Side-chain substitutions in a nanobody directed against MtrA

A phenylalanine on a β-strand, with charged residues on the helices to either side, is the most distinctive feature of the site examined here. It belongs to MtrA, a DNA-binding response regulator from Pseudomonadota, and the binder is a nanobody (VHH). None of these nanobodies has been made or assayed, so all structures and effects on binding are computed predictions.

Target sequence: MREPPAMPRSHRQRVKTILVVDDELASAEVLSLILEEEGYRTFCAANGQQGLARVRDVRPHLVVLDYMMPVMNGAEMGAALRASADTRDIRILMNSSLPEDAVRTHFSKYDAFLRKPYNVDVALTLIAKLLNGDQQLR

Starting nanobody sequence: QVKLEESGGGLVQAGGSLRLSCAASGSTFSILYMGWFRQAPGKEREFVADILWSGGRTYYADSVKGRFTIYRDNYKNTVYLQMNSLKPEDTAVYYCNAILSKWSPAYWGQGTQVTVSS

Modelled complex:
Amino acid sequence: MREPPAMPRSHRQRVKTILVVDDELASAEVLSLILEEEGYRTFCAANGQQGLARVRDVRPHLVVLDYMMPVMNGAEMGAALRASADTRDIRILMNSSLPEDAVRTHFSKYDAFLRKPYNVDVALTLIAKLLNGDQQLR
Amino acid sequence: QVKLEESGGGLVQAGGSLRLSCAASGSTFSILYMGWFRQAPGKEREFVADILWSGGRTYYADSVKGRFTIYRDNYKNTVYLQMNSLKPEDTAVYYCNAILSKWSPAYWGQGTQVTVSS
Repeated sequence: MREPPAMPRSHRQRVKTILVVDDELASAEVLSLILEEEGYRTFCAANGQQGLARVRDVRPHLVVLDYMMPVMNGAEMGAALRASADTRDIRILMNSSLPEDAVRTHFSKYDAFLRKPYNVDVALTLIAKLLNGDQQLR
Repeated sequence: QVKLEESGGGLVQAGGSLRLSCAASGSTFSILYMGWFRQAPGKEREFVADILWSGGRTYYADSVKGRFTIYRDNYKNTVYLQMNSLKPEDTAVYYCNAILSKWSPAYWGQGTQVTVSS
């Protein structure tokens, strides 16, 4: 027996789609599963080139973007997202093992920065804030 | 490798209802999501609804929440979109998609036209 969602909240809760772009496949998978448990639609890509293709397919509201990746790095993908009218408003959370000032010298048009390693609760709070705070904080 | 066939589109008066269907064939045992996007003339393709195949969790765009219901047939690889209280703004080509894993590209159907007259 299925149970449909019984009662939508009086608040309008918007569907949020998050793309995790990271060549560390296990880390991307873990983060994507945590985000799914929070109610997000999540997808993954292993480099910036795959990331750009995935943006077309799933139209994310937020990209969690690693900096150091083969083929196309996070600065290159971030720049490409900002260059097109179709994608320039997608939120970007840079998620890097490098200090923010080192990343900023190559790409600065992101919405927030999360240094690796990170606390999951901090990441979830930041992601919820980037997506307009309509999500309950966990 | 996966083929998607939509049906159920058509012309309907505002306030009316339609049910879209999408049947998946081919290598379907690895489906992660099935769902619907739509595209009105001159606009980008936008998310409407999908269902996580394992567990059946559903997701809806704000613009359709409360009016549209996505569900699946346990005996078929088929997803349905029940569209109620239709508005002229719902006029679009509706595309079924299937995503086989979080890491793979989407498969798309050819689309079915929904036209809502005032």

Residues are numbered sequentially along each chain, not by an antibody scheme. In the starting model, the nanobody's Y33 (CDR1) and I99 (CDR3) rest against that phenylalanine, F43, while its CDR2 meets the target's V15 and R41. Each design is compared with the parent sequence, meaning the best one found up to that point.

1. K102W is predicted to impair binding severely. In the parent, this CDR3 lysine forms salt bridges with the target's E29 and E36, hydrogen-bonds to its S32, and pairs backbone to backbone with its C44. The variant cannot be placed reliably on the target, probably because a bulky, neutral indole is a poor match for an acidic helix face.

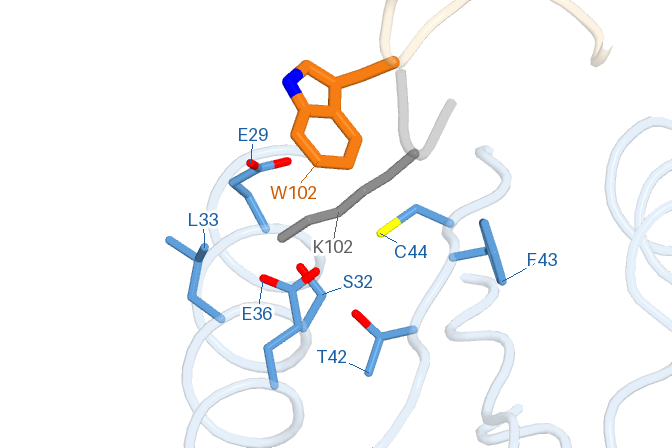
K102W laid onto the earlier pose near the target's E29, S32 and E36, with the old side chain gray, the new one orange and target residues blue. Dashes in these pictures mark polar contacts in a single prediction; the discussion ignores those that don't recur across predictions.

2. With K102V+W103F, predicted affinity falls steeply. Valine removes the charge at 102. Phenylalanine shrinks the neighboring CDR3 ring, which lies against the target's L25, A28 and C44 to A46, and lacks the indole NH that can hydrogen-bond to E29. No dependable complex emerges, and this design cannot apportion the loss between the two substitutions.

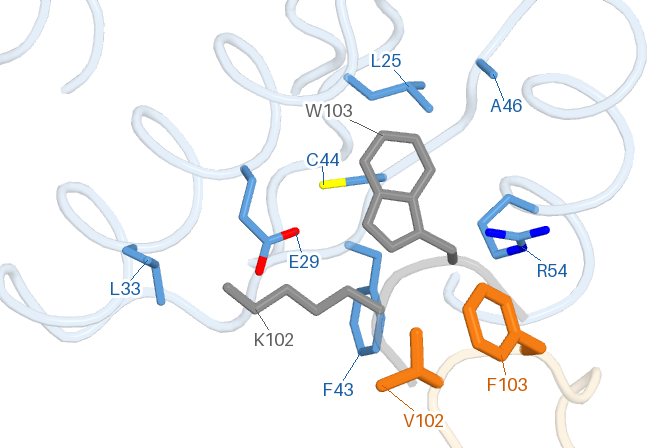
K102V+W103F laid onto the earlier pose, with the target's L25, E29, F43 and C44.

3. W103S makes the modelled interface deteriorate sharply, leaving the nanobody's position uncertain. Serine is far too small to cover the largely nonpolar patch that tryptophan occupies between the target's helix (L25, A28) and strand (C44, A45). Burial of this patch appears to be a main anchor of the complex.

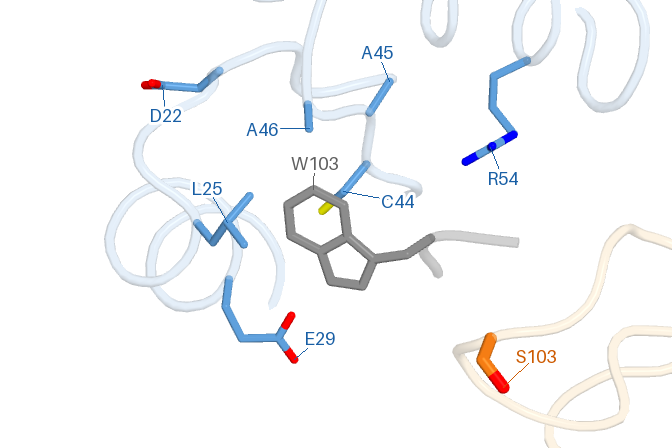
W103S laid onto the earlier pose, beside the target's L25, E29, A45 and A46.

4. For P105E, predicted affinity decreases greatly. The CDR3 proline only grazes the target's R54 and D57, yet the variant has no trustworthy binding mode. The lost contacts are too slight to explain this; a longer, negatively charged side chain may be unwelcome near D57.

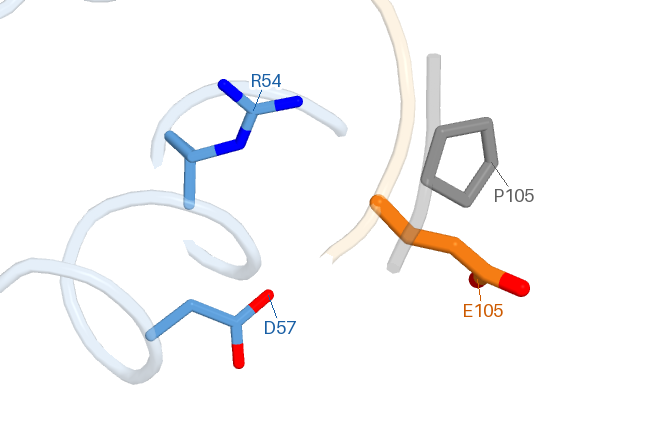
P105E with the target's R54 and D57.

5. D50K is predicted to impair binding heavily. The CDR2 aspartate forms a salt bridge with the target's R41, and lysine would replace that attraction with a pair of like charges. Such repulsion plausibly accounts for the failure to obtain a well-defined complex.

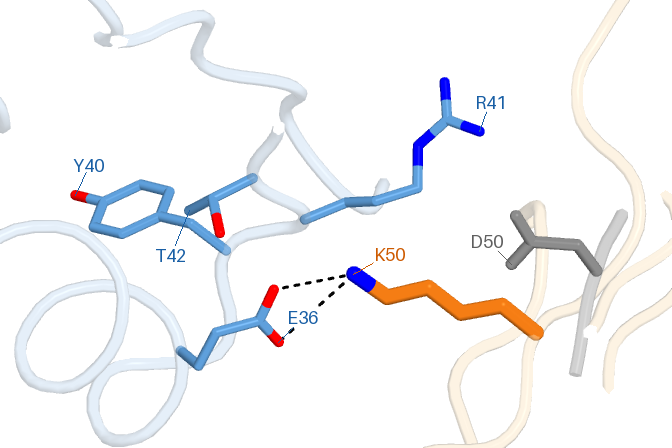
D50K with the target's R41 and neighboring E36, Y40 and T42.

6. I99V leaves predicted affinity essentially unchanged. Valine rests on the target's F43 as isoleucine does, suggesting that the extra carbon of isoleucine contributes little. With nothing gained, the starting sequence remains the parent.

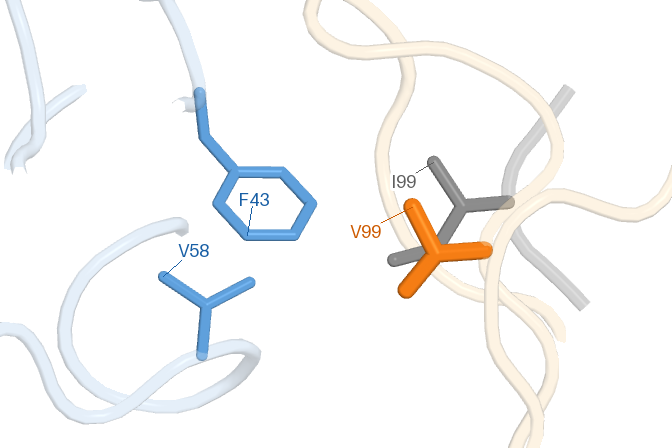
I99V beside the target's F43 and V58.

7. Predicted affinity rises with K102R. Arginine keeps the salt bridge to the target's E36 and the backbone pairing with C44, but trades the bonds to E29 and S32 for hydrogen bonds to the side chain and backbone of T42. The guanidinium group preserves the positive charge while offering more hydrogen-bond donors, which probably suits this polar surface. K102R enters the parent sequence.

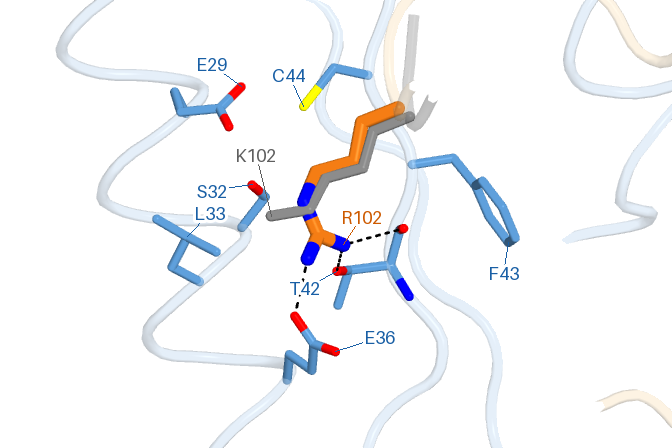
K102R among the target's E29, S32, E36, T42 and C44.

8. The modelled interface deteriorates with A106H. Histidine still touches the target's D57, but the backbone hydrogen bond that this CDR3 position made to it disappears. The nanobody's framework residues F37 and E44 also lose their packing against the target's V58 and D86, while its R102 exchanges the bond to the T42 backbone for a salt bridge with E29. The larger side chain may hold this edge of the nanobody away from the target, and alanine is retained.

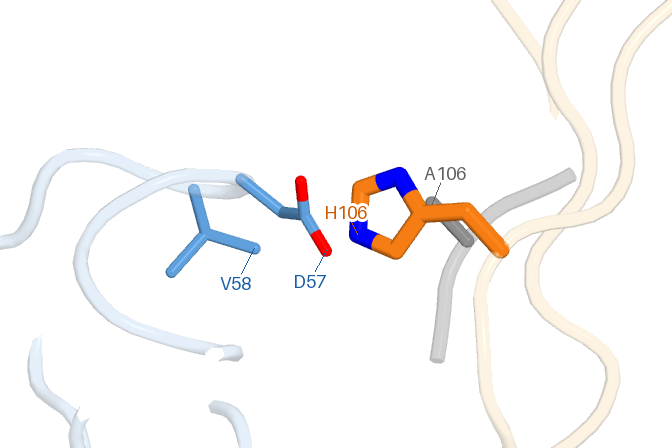
A106H next to the target's D57 and V58.

9. With D50Y, predicted affinity decreases drastically and no reliable complex is found. The aspartate both touches the target's R41 and pairs with its charge, whereas tyrosine is neutral and much larger. Together with design 5, this suggests that avoiding repulsion is insufficient, and that the position needs a negative charge, a compact side chain or both.

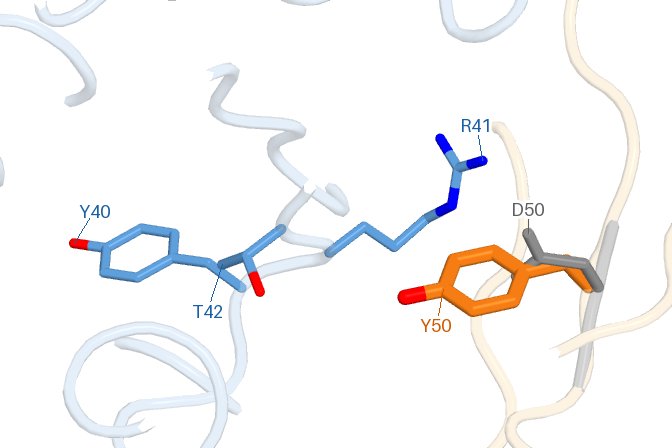
D50Y laid onto the earlier pose, near the target's Y40, R41 and T42.

10. D50E+W103L is predicted to impair binding profoundly. Glutamate keeps the charge facing the target's R41 but carries it one carbon farther out, and leucine offers the patch around L25 and A45 a smaller, nonaromatic surface. The model fails to settle on an arrangement, and either substitution, or both, could be responsible.

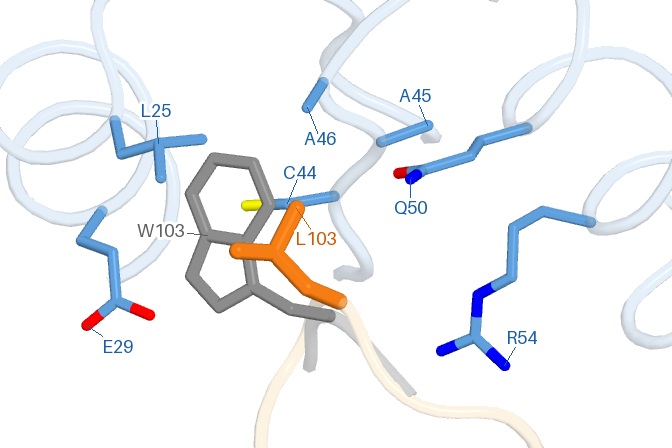
The W103L substitution of this design, with the target's L25, E29 and C44 to A46.

11. L32W is predicted to improve binding. The CDR1 leucine has no persistent contact with the target, whereas tryptophan reaches F43, and this added aromatic packing is the likely source of the gain. The nanobody's R102 rearranges at the same time, leaving the target's T42 and F43 to lie along E29 and L33 and hydrogen-bond to S32. The substitution is carried forward.

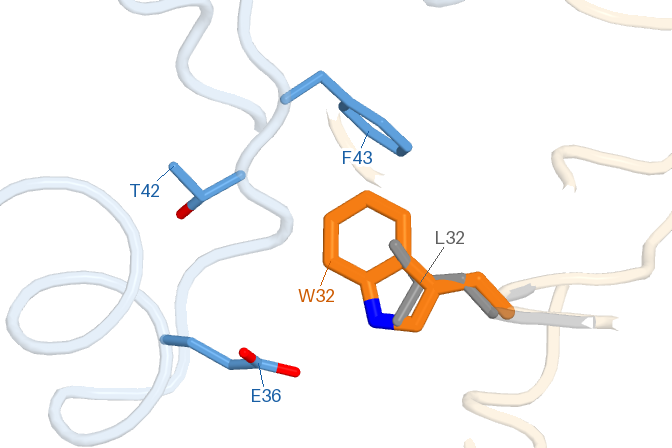
L32W with the target's F43, T42 and E36.

12. Predicted affinity falls a long way for I99P+R102Y, whose placement on the target is unresolved. Proline constrains the CDR3 backbone where isoleucine met the target's F43, and tyrosine removes the positive charge beside its E29 and S32. The result is consistent with design 1, although the proline could be damaging in its own right.

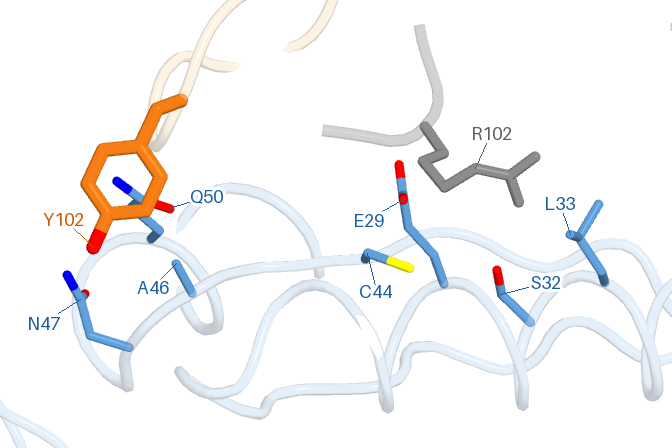
The R102Y substitution of this design laid onto the earlier pose, near the target's E29, S32, L33 and C44.

13. The modelled interface improves with I99F. Of the target's residues, isoleucine contacts F43 alone, but phenylalanine extends to D57 and V58 as well. The nanobody's W32 gains a contact with the target's E36, and its W108 loses a hydrogen bond to D57. Since shortening the side chain in design 6 had little effect, the ring probably fills space that neither aliphatic residue reaches. F99 joins the parent sequence.

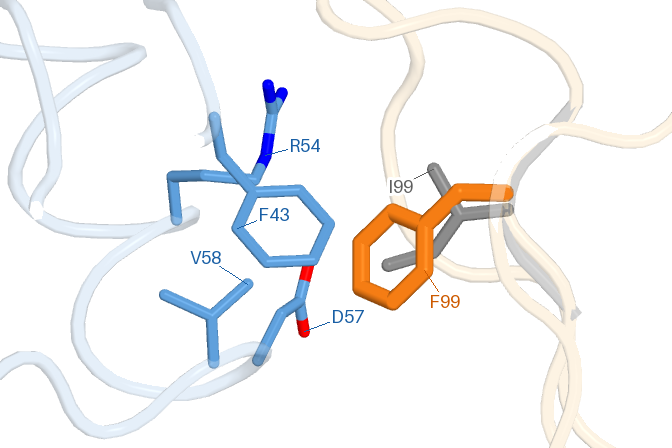
I99F with the target's F43, R54, D57 and V58.

14. For Y33E+S104A, predicted affinity decreases. The CDR1 tyrosine lies against the target's R41 and F43, and glutamate exchanges that packing for a salt bridge with R41. In CDR3, position 104 loses its backbone hydrogen bond to the target's R54, and the nanobody's W32 and R102 lose packing against E36 and E29, respectively. Neither substitution is isolated, but the new salt bridge evidently does not make the pair worthwhile.

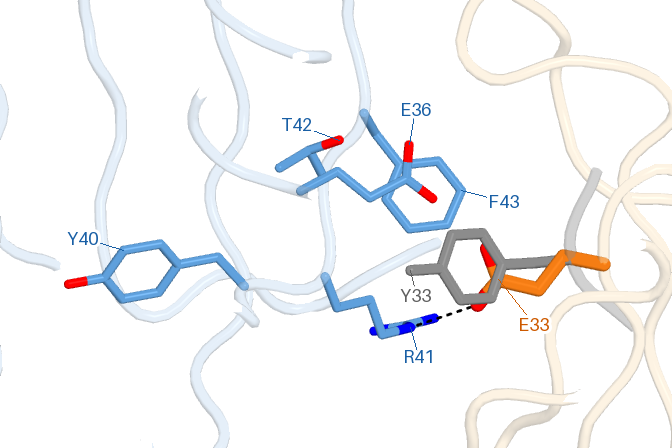
The Y33E substitution of this design, with the target's R41, F43 and E36.

15. F99K is predicted to impair binding severely. The contacts of the ring with the target's F43, D57 and V58 vanish, and the nanobody shifts so that lysine merely brushes the target's D111. The nanobody's Y33 and D50 no longer lie against R41, nor its W32 against E36. Although D57 offers an opposite charge, the space between F43 and V58 appears to require a nonpolar occupant.

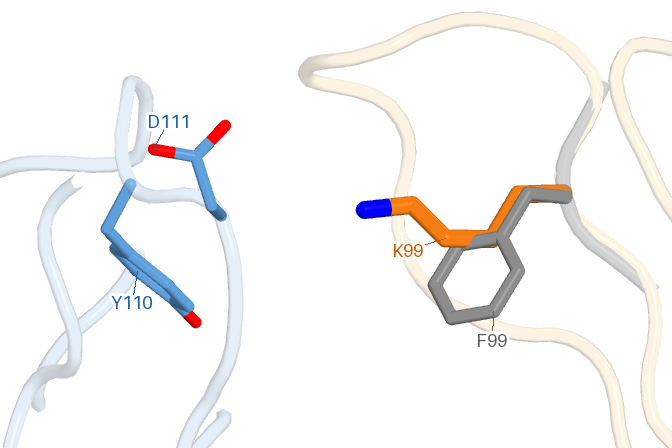
F99K, with the old binder laid onto the new pose, near the target's Y110 and D111.

16. P105S makes no appreciable difference to predicted affinity, and the parent keeps its proline. Serine, like proline, has only glancing contact with the target's R54 and D57. The proline ring therefore seems dispensable, which points to the charge or length of glutamate as the difficulty in design 4.

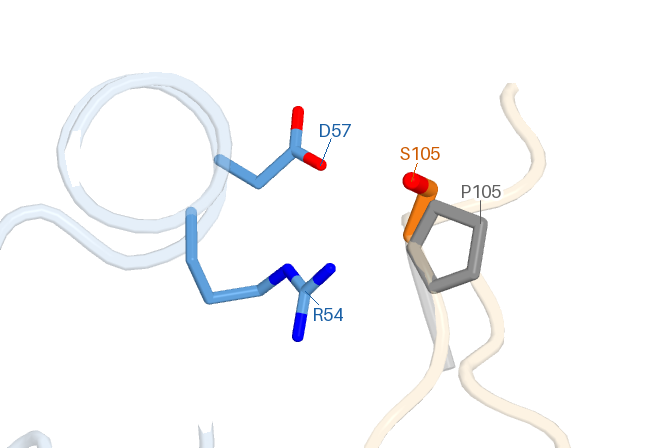
P105S beside the target's R54 and D57.

17. Predicted affinity increases with Y33V+L100K. Valine gives up the packing of tyrosine against the target's R41 and F43, and CDR3 position 100 has no lasting target contact as either leucine or lysine. The nanobody's W32 and R102 also lose packing against E36 and E29. The contacts thus do not explain the gain, and neither substitution can be credited alone. Both pass into the parent sequence.

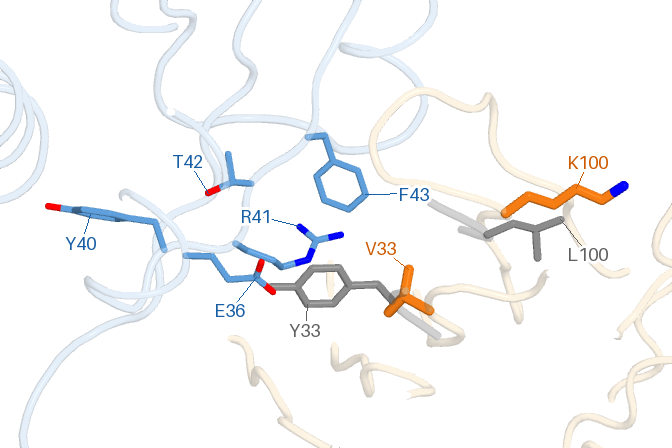
Y33V+L100K, with the target's E36, R41 and F43.

18. With W103F, predicted affinity holds about level, so tryptophan stays. Phenylalanine still covers the target's L25, A28, C44 and A45, but loses the contact with A46 and the hydrogen bond to E29. Elsewhere, the nanobody's R57 gains packing against the target's E36, while its R102 loses the salt bridge to E29 and its E44 and P105 lose packing against D86 and R54. Aromatic coverage seems to matter more than the indole hydrogen bond. This also makes K102V the likelier cause of the loss in design 2, although the parent has since changed.

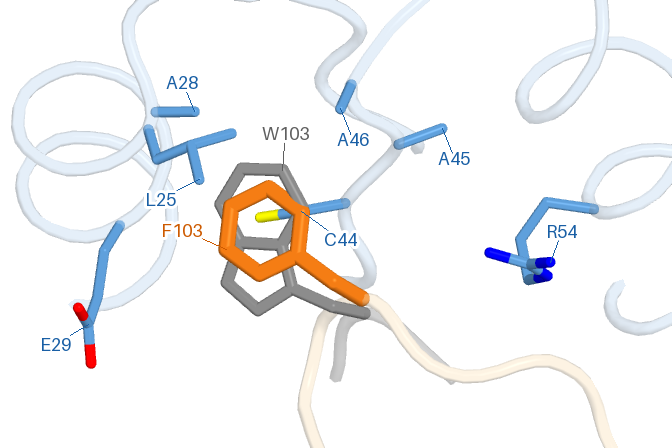
W103F against the target's L25, A28, E29 and C44 to A46.

The best sequence overall is design 17, which carries L32W+Y33V+I99F+L100K+K102R. It is predicted to bind far better than the starting nanobody, and its interface is modelled with confidence.

Final nanobody sequence: QVKLEESGGGLVQAGGSLRLSCAASGSTFSIWVMGWFRQAPGKEREFVADILWSGGRTYYADSVKGRFTIYRDNYKNTVYLQMNSLKPEDTAVYYCNAFKSRWSPAYWGQGTQVTVSS

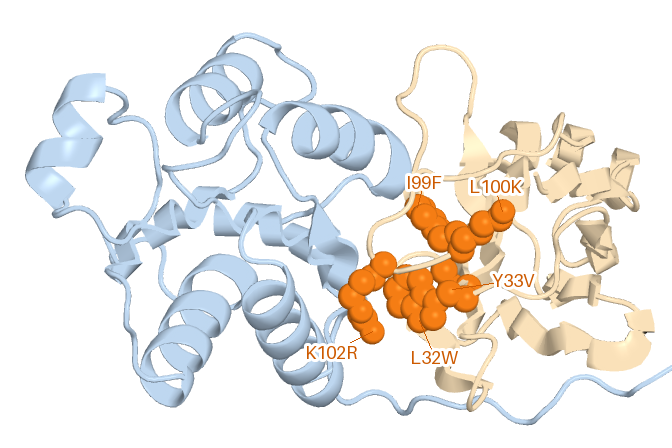
The final complex, with the target pale blue, the nanobody pale orange and the side chains that differ from the start as orange spheres.

Against this face of MtrA, the predictions favor aromatic side chains at three nanobody positions: tryptophan at 32 against the target's F43, phenylalanine at 99 spanning F43 and V58, and tryptophan or phenylalanine at 103 over the patch around L25 and A45. They also favor two complementary charges. Position 102 does best with arginine, which in the final model forms salt bridges with the target's E29 and E36 while its backbone pairs with C44, and position 50 does best with aspartate facing R41.

Along the target's R54 and D57, where CDR3 hydrogen-bonds through its backbone, the models prefer the small residues already at 104 to 106, with serine also tolerated at 105. Valine at 33 and lysine at 100 are supported only as a pair. The predictions argue against lysine or tyrosine at 50, lysine at 99, loss of the positive charge at 102, a small polar residue at 103, glutamate at 105 and a bulky residue such as histidine at 106.